# Mutations in a nanobody against a molybdopterin synthase subunit

The target is a bacterial molybdopterin synthase sulfur carrier subunit: MKIKVKYFLNFKKISGHSKEELFFKNEEVNVQDVFKVLNNKYQIEYKKVVSTGIVMVNNRSINQLKKENTILKDGDELIILPMISGG

The starting nanobody, numbered sequentially along its chain: QVQLVESGGGLAKPGGSLRLSCVATGTISSDTLMGWYRQAPGKDRELVAEILSSGETDYADSVKGRFTISRDDAKNAVYLQMSDLKSEDTAVYYCNILVFHRSGGDLTMDEYWGQGTRVTVSS

The predicted pose of the binder on its target:
Amino acid sequence: MKIKVKYFLNFKKISGHSKEELFFKNEEVNVQDVFKVLNNKYQIEYKKVVSTGIVMVNNRSINQLKKENTILKDGDELIILPMISGG
Amino acid sequence: QVQLVESGGGLAKPGGSLRLSCVATGTISSDTLMGWYRQAPGKDRELVAEILSSGETDYADSVKGRFTISRDDAKNAVYLQMSDLKSEDTAVYYCNILVFHRSGGDLTMDEYWGQGTRVTVSS
């Protein structure tokens, strides 16, 4: 299973990438599984990211999905942003 | 549908200046992250500068102090003022706009790219 990760703003500096591809052997991968890899590689912790920023799967925030338990499909994009000013 | 139209690229000498413009057609919300990326031959596309709707900016280290990003929400436009141009700035420059939509508790995003405008810096 291939998952794409896109980094914006400060997360680009932390990871050293604007995007990368992660490969998983498991049949079922969730957002928490992806963040275990990101934490191991870059010390990007799920709880810190969601407290100060936004995590999206494709074009939707995980807050309206199942948060860290959101199931990913092959070729899905996980997008990490700092907090966007809004209304 | 939103389309991004870039302009302002061209040929410059080292130490020169150019101003890139990107105008979005159609109606977009002000809840956006606007940016400029560039791609030199044989290299990956890289961030040059980004600007949030709040006005907060971020720049690649290679362009800090030389390039300035700005936006005009009334015109749905983002600009890149490039000064003290160097040969390593030669690339195709792409406008990027992320548009965020909030409805109730839902947050969604659309991503738009321009066609690119060429900047060549040579003596």

All structures and binding effects described here are predicted, and none has been measured.

1. Is the nanobody predicted to bind the target better with S53D? Yes, better than the starting design. In the binder's CDR2, S53 only grazes S85 in the target's C-terminal tail, whereas D53 forms a hydrogen bond with it. A carboxylate is a good acceptor and reaches farther than a serine hydroxyl, which may explain the gain. S53D is carried forward.

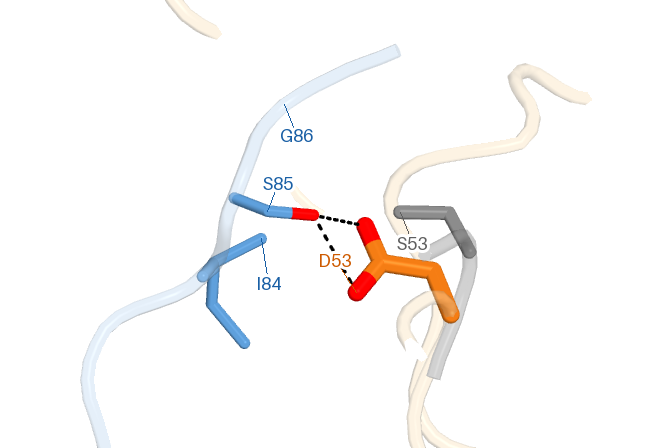
S53D beside target I84, S85 and G86, with the old side chain in gray, the new one in orange and target residues in blue. These views use one predicted model apiece and draw its polar contacts as dashes; the text counts only contacts that most of the models share.

2. How do D53S and E56G together affect predicted binding, compared with the best design so far? The variant probably underperforms it. Returning to serine removes the hydrogen bond to target S85, and G56, also in CDR2, gives up a light touch on target L9. The lost bond is a plausible cause, given trial 1, though the glycine may contribute. Both mutations are dropped.

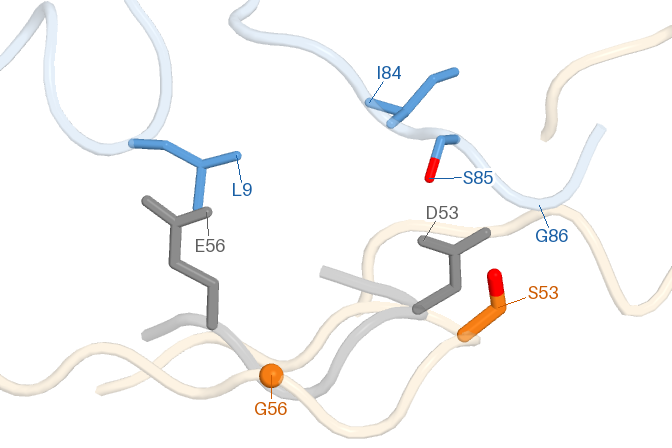
D53S and E56G with target L9, I84, S85 and G86.

3. Relative to the best design so far, is the D58L variant expected to be a tighter or a looser binder? Tighter. In CDR2, D58 forms salt bridges with K12 and K13 on a target helix. Leucine gives these up but lies against both lysines and target L9, while the binder's E50 gains a salt bridge to K12 and its Y37 a hydrogen bond. Leucine likely suits the lysines' hydrocarbon stems and leaves the charged tip of K12 to other partners. D58L is kept.

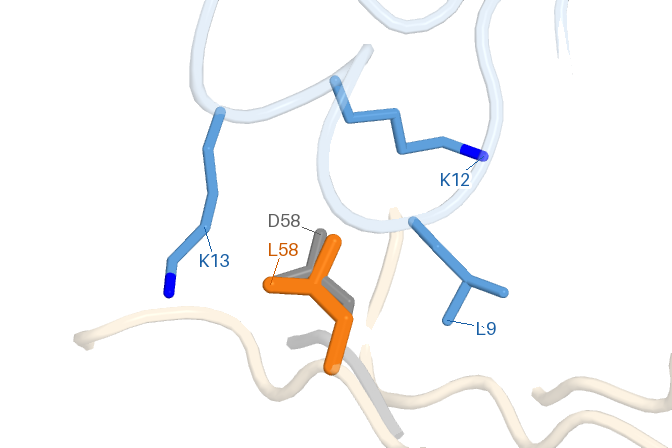
D58L with target L9, K12 and K13.

4. Does L98I improve or worsen predicted binding? It worsens it. Both side chains at this CDR3 position rest against F8 on a target strand, so the contacts do not explain the loss. Isoleucine branches closer to the backbone and may fit the ring less comfortably. L98 stays.

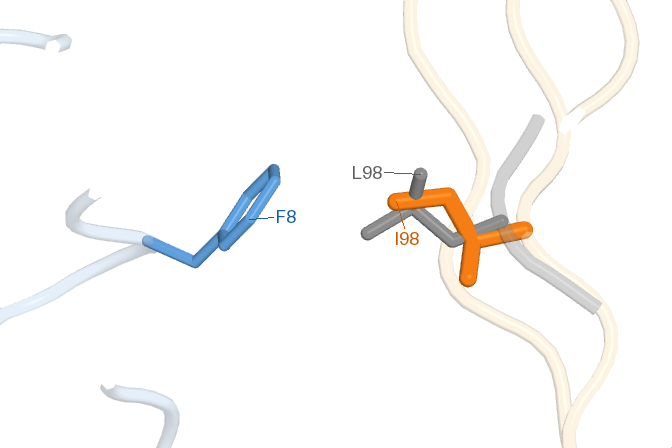
L98I next to target F8.

5. Should the nanobody bind better with L33A? No, it is predicted to bind far worse. L33 in CDR1 covers target F8 and L9, while alanine reaches neither and only brushes target I84. The binder's F100 and M109 also lose contact with target M56 and I79, respectively. Shortening the side chain probably leaves a gap in a hydrophobic patch, so L33 is retained.

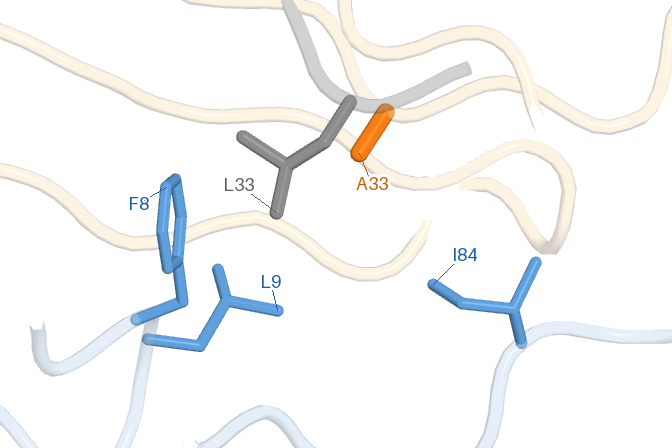
L33A with target F8, L9 and I84.

6. How does the variant with D31E and S54T compare with the best design so far? It is predicted to outperform it. The original residues make only glancing contact with the target's tail. E31 in CDR1 now leans on target I84 and hydrogen-bonds to the backbone of G86, while T54 in CDR2 settles against target I84 and S85. A little extra carbon at each site seems to close the distance, although the credit cannot be divided. Both mutations are carried forward.

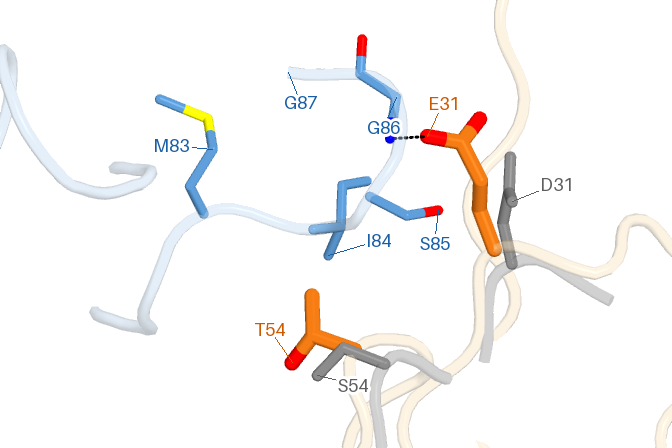
D31E and S54T along the target stretch from M83 to G87.

7. Is the E50R variant predicted to be a tighter or a looser binder than the best design so far? Much looser. E50 in CDR2 forms a salt bridge with target K12 and a hydrogen bond to the backbone of target L9. With arginine, the complex cannot be modelled reliably, so there are no new contacts to examine. Losing the acid and putting a bulky positive group near K12 are likely causes. E50 stays.

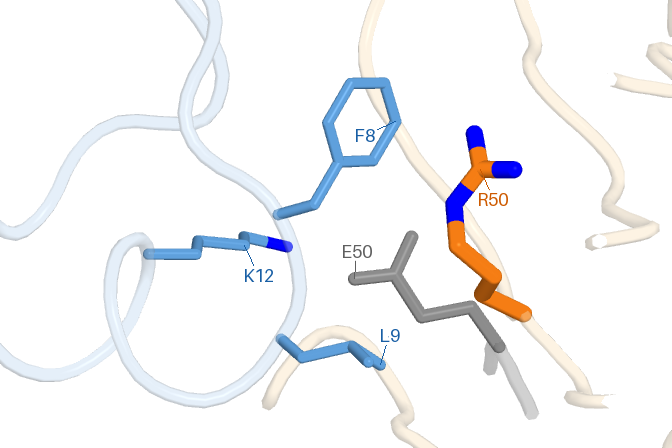
E50R with target F8, L9 and K12.

8. Does L52I improve or worsen modelled binding? Neither; it looks neutral. L52 in CDR2 touches target P82, and isoleucine adds target L9 and I84, while the binder's E56 loses contact with P82. Either hydrophobic shape appears to serve, and the added contacts bring no clear advantage. The best design so far keeps L52.

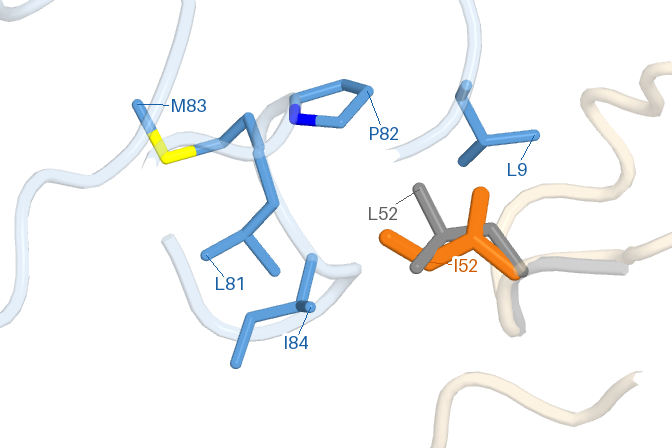
L52I with target L9, L81, P82, M83 and I84.

9. Is the nanobody expected to bind better with R102P and T108I? No, far worse. In CDR3, R102 hydrogen-bonds to the backbone of target G86 and G87, whereas proline makes no lasting contact. I108 rests against target R60, which threonine only skimmed. Lost bonds to the tail, or proline's constraint on the loop, could be responsible, but the two mutations are not separated here. Neither is kept.

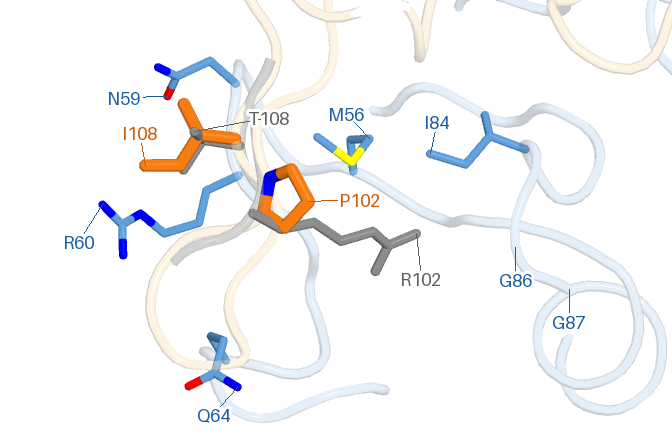
T108I and R102P with target M56, N59, R60, Q64, I84, G86 and G87.

10. How do T54L and E111Y together fare against the best design so far? The variant is predicted to underperform it by a wide margin. L54 touches target I84 and S85 just as threonine does. In CDR3, Y111 trades a salt bridge with target K6 for contact with target I79. The missing charge pair is a reasonable suspect, though the larger leucine may also disturb CDR2, where D53 and E56 lose some contact. Both mutations are discarded.

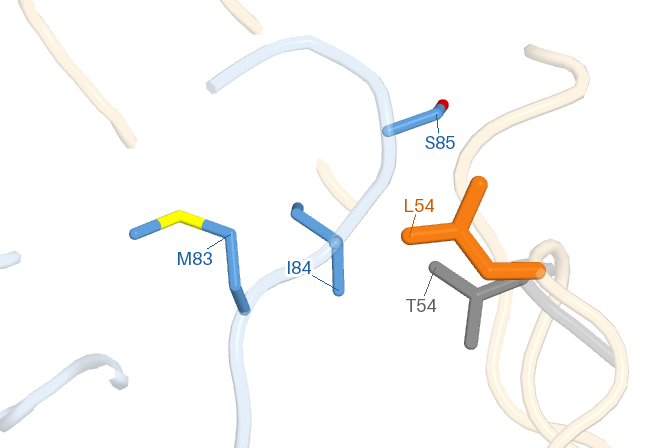
T54L with target M83, I84 and S85.

11. With E50N and D53M, is the nanobody expected to be a tighter or a looser binder? Much looser, and no trustworthy bound arrangement emerges. Asparagine cannot reproduce the salt bridge from E50 to target K12, and methionine is a poor substitute for D53 in hydrogen bonding to target S85. Either loss could matter, so the blame cannot be assigned. Both acidic residues stay.

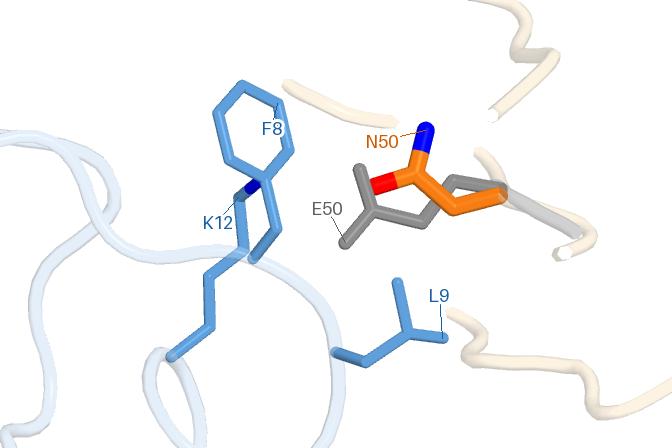
E50N with target F8, L9 and K12, with the variant laid onto the earlier design's pose.

12. Does L107S improve or worsen predicted binding? It worsens it greatly. L107 in CDR3 nestles against target I54, S61 and I84, and its backbone hydrogen-bonds to target S61 and Q64. Serine preserves only the backbone bond to S61. This suggests that backbone pairing is insufficient without a hydrophobic side chain to fill the adjoining space. L107 is retained.

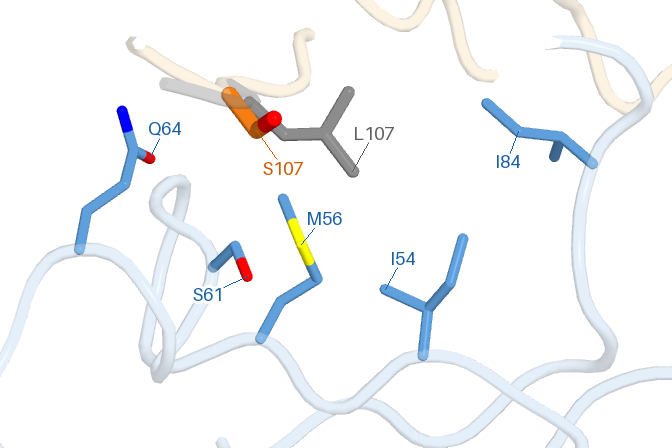
L107S with target I54, M56, S61, Q64 and I84.

13. Is the nanobody predicted to bind better with E31L? No, about the same. Leucine loses the hydrogen bond to the backbone of target G86, but keeps contact with target I84 and adds S85. Nonpolar contact may compensate for the bond, and a negative charge seems unnecessary here. E31 remains in the best design so far.

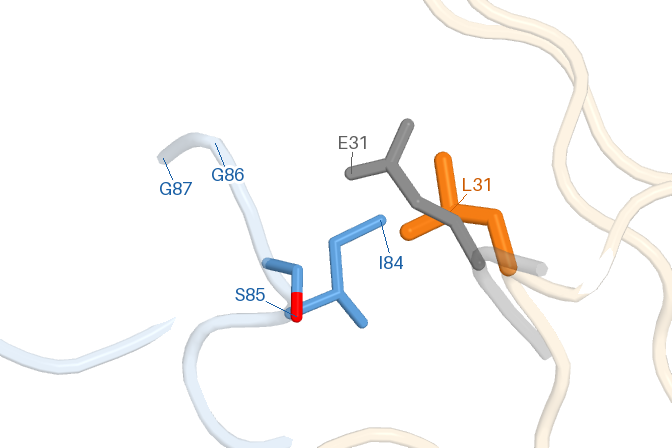
E31L with target I84, S85, G86 and G87.

14. How does F100K affect predicted binding, compared with the best design so far? The variant probably underperforms it severely. The ring of F100 in CDR3 sits against target L81 and I84. Lysine instead hydrogen-bonds to the backbone of target I84 and S85, and the binder's E31 and D53 lose their contact with I84. The new bonds apparently cannot replace a broad nonpolar surface in this hydrophobic spot. F100 stays.

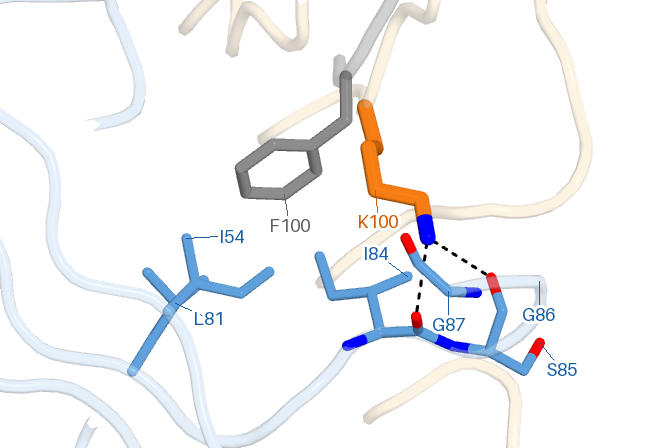
F100K with target I54, L81, I84, S85, G86 and G87.

15. Is the D106N variant modelled as a tighter or a looser binder than the best design so far? Neither; its predicted affinity is about the same. At this CDR3 position, aspartate and asparagine both lie against Q64 on a target helix. Their shapes are similar, and the charge seems to contribute little. D106N is not adopted.

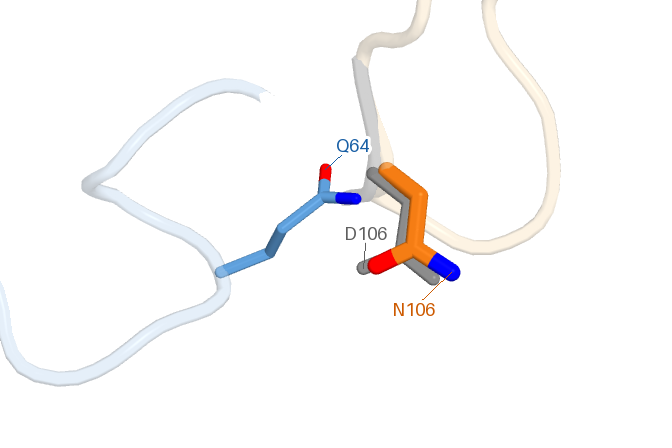
D106N next to target Q64.

16. Does R102F improve or worsen predicted binding? It worsens it. Phenylalanine touches target G87 but cannot make arginine's hydrogen bonds to the backbone of G86 and G87. The end of the target chain probably suits a hydrogen-bond donor better than a nonpolar ring, which also fits trial 9. R102 is kept.

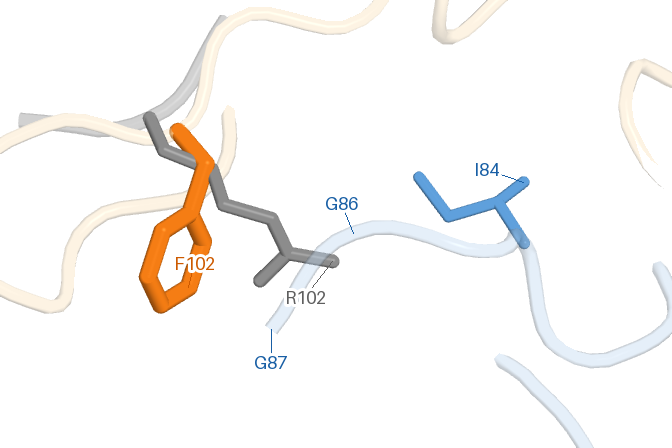
R102F with target I84, G86 and G87.

17. Should the nanobody bind better with T54S and L58F? No, the prediction is far worse. S54 loses threonine's contacts with target I84 and S85. F58 still meets target L9 and K12 and adds K13, but hydrogen bonds disappear between binder Y37 and target K12 and between binder D53 and target S85. The ring may crowd the lysine site, the serine may loosen the hold on the tail, or both. Neither mutation is carried forward.

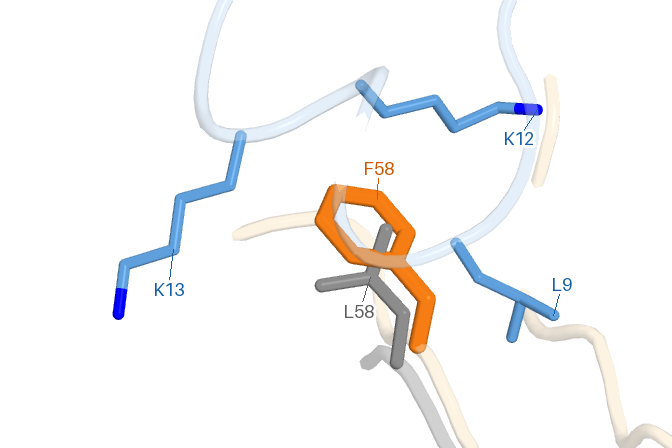
L58F with target L9, K12 and K13.

18. How does the D106S variant compare in predicted binding with the best design so far? It probably matches it. The shorter serine makes only faint contact with target Q64, at no evident cost. Together with trial 15, this suggests that the side chain at binder position 106 carries little of the interface. D106 is left in place.

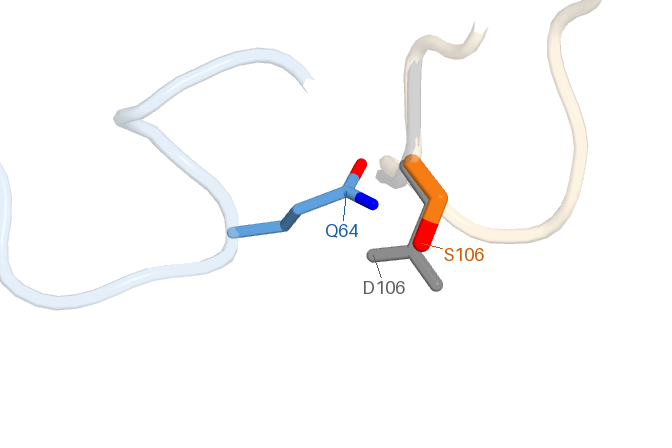
D106S next to target Q64.

19. Is the T57V variant predicted to be a tighter or a looser binder than the best design so far? Neither; it is about level. Threonine and valine have nearly the same shape, and at this CDR2 position each only brushes target L9. The hydroxyl appears to matter little, and T57 stays.

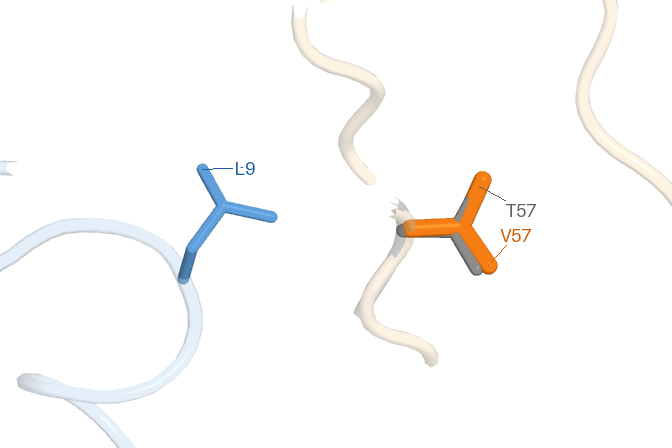
T57V next to target L9.

The best design overall carries D31E, S53D, S54T and D58L. Its interface is modelled with confidence, and it is predicted to bind far better than the starting nanobody.

Its sequence is: QVQLVESGGGLAKPGGSLRLSCVATGTISSETLMGWYRQAPGKDRELVAEILDTGETLYADSVKGRFTISRDDAKNAVYLQMSDLKSEDTAVYYCNILVFHRSGGDLTMDEYWGQGTRVTVSS

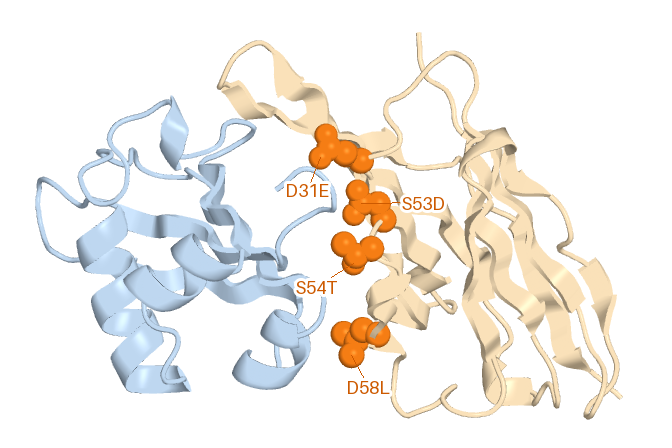
The whole final complex, with the target in pale blue, the binder in pale orange and the side chains that differ from the start as orange spheres.

The predictions favor a binder that covers the target's hydrophobic surface with well-fitted nonpolar side chains: L33 and L98 at target F8, F100 at target L81 and I84, and L107 at target I54 and I84. Around target K12, they favor the binder's acidic E50 and hydrogen-bonding Y37 for the charged tip, with L58 along the stem. The binder's E111, paired with target K6, also looks worth keeping, although it was never changed alone.

At the target's tail, the predictions favor hydrogen bonds from binder D53 to S85 and from binder R102 to the backbone of G86 and G87, with T54 close by. There is more freedom at binder positions 31 (glutamate or leucine), 52 (leucine or isoleucine), 57 (threonine or valine) and 106 (aspartate, asparagine or serine). The changes to avoid are shrinking L33 or L107, swapping L98 for isoleucine, putting a charge in place of F100, reversing the charge of E50 and replacing R102 with a nonpolar residue.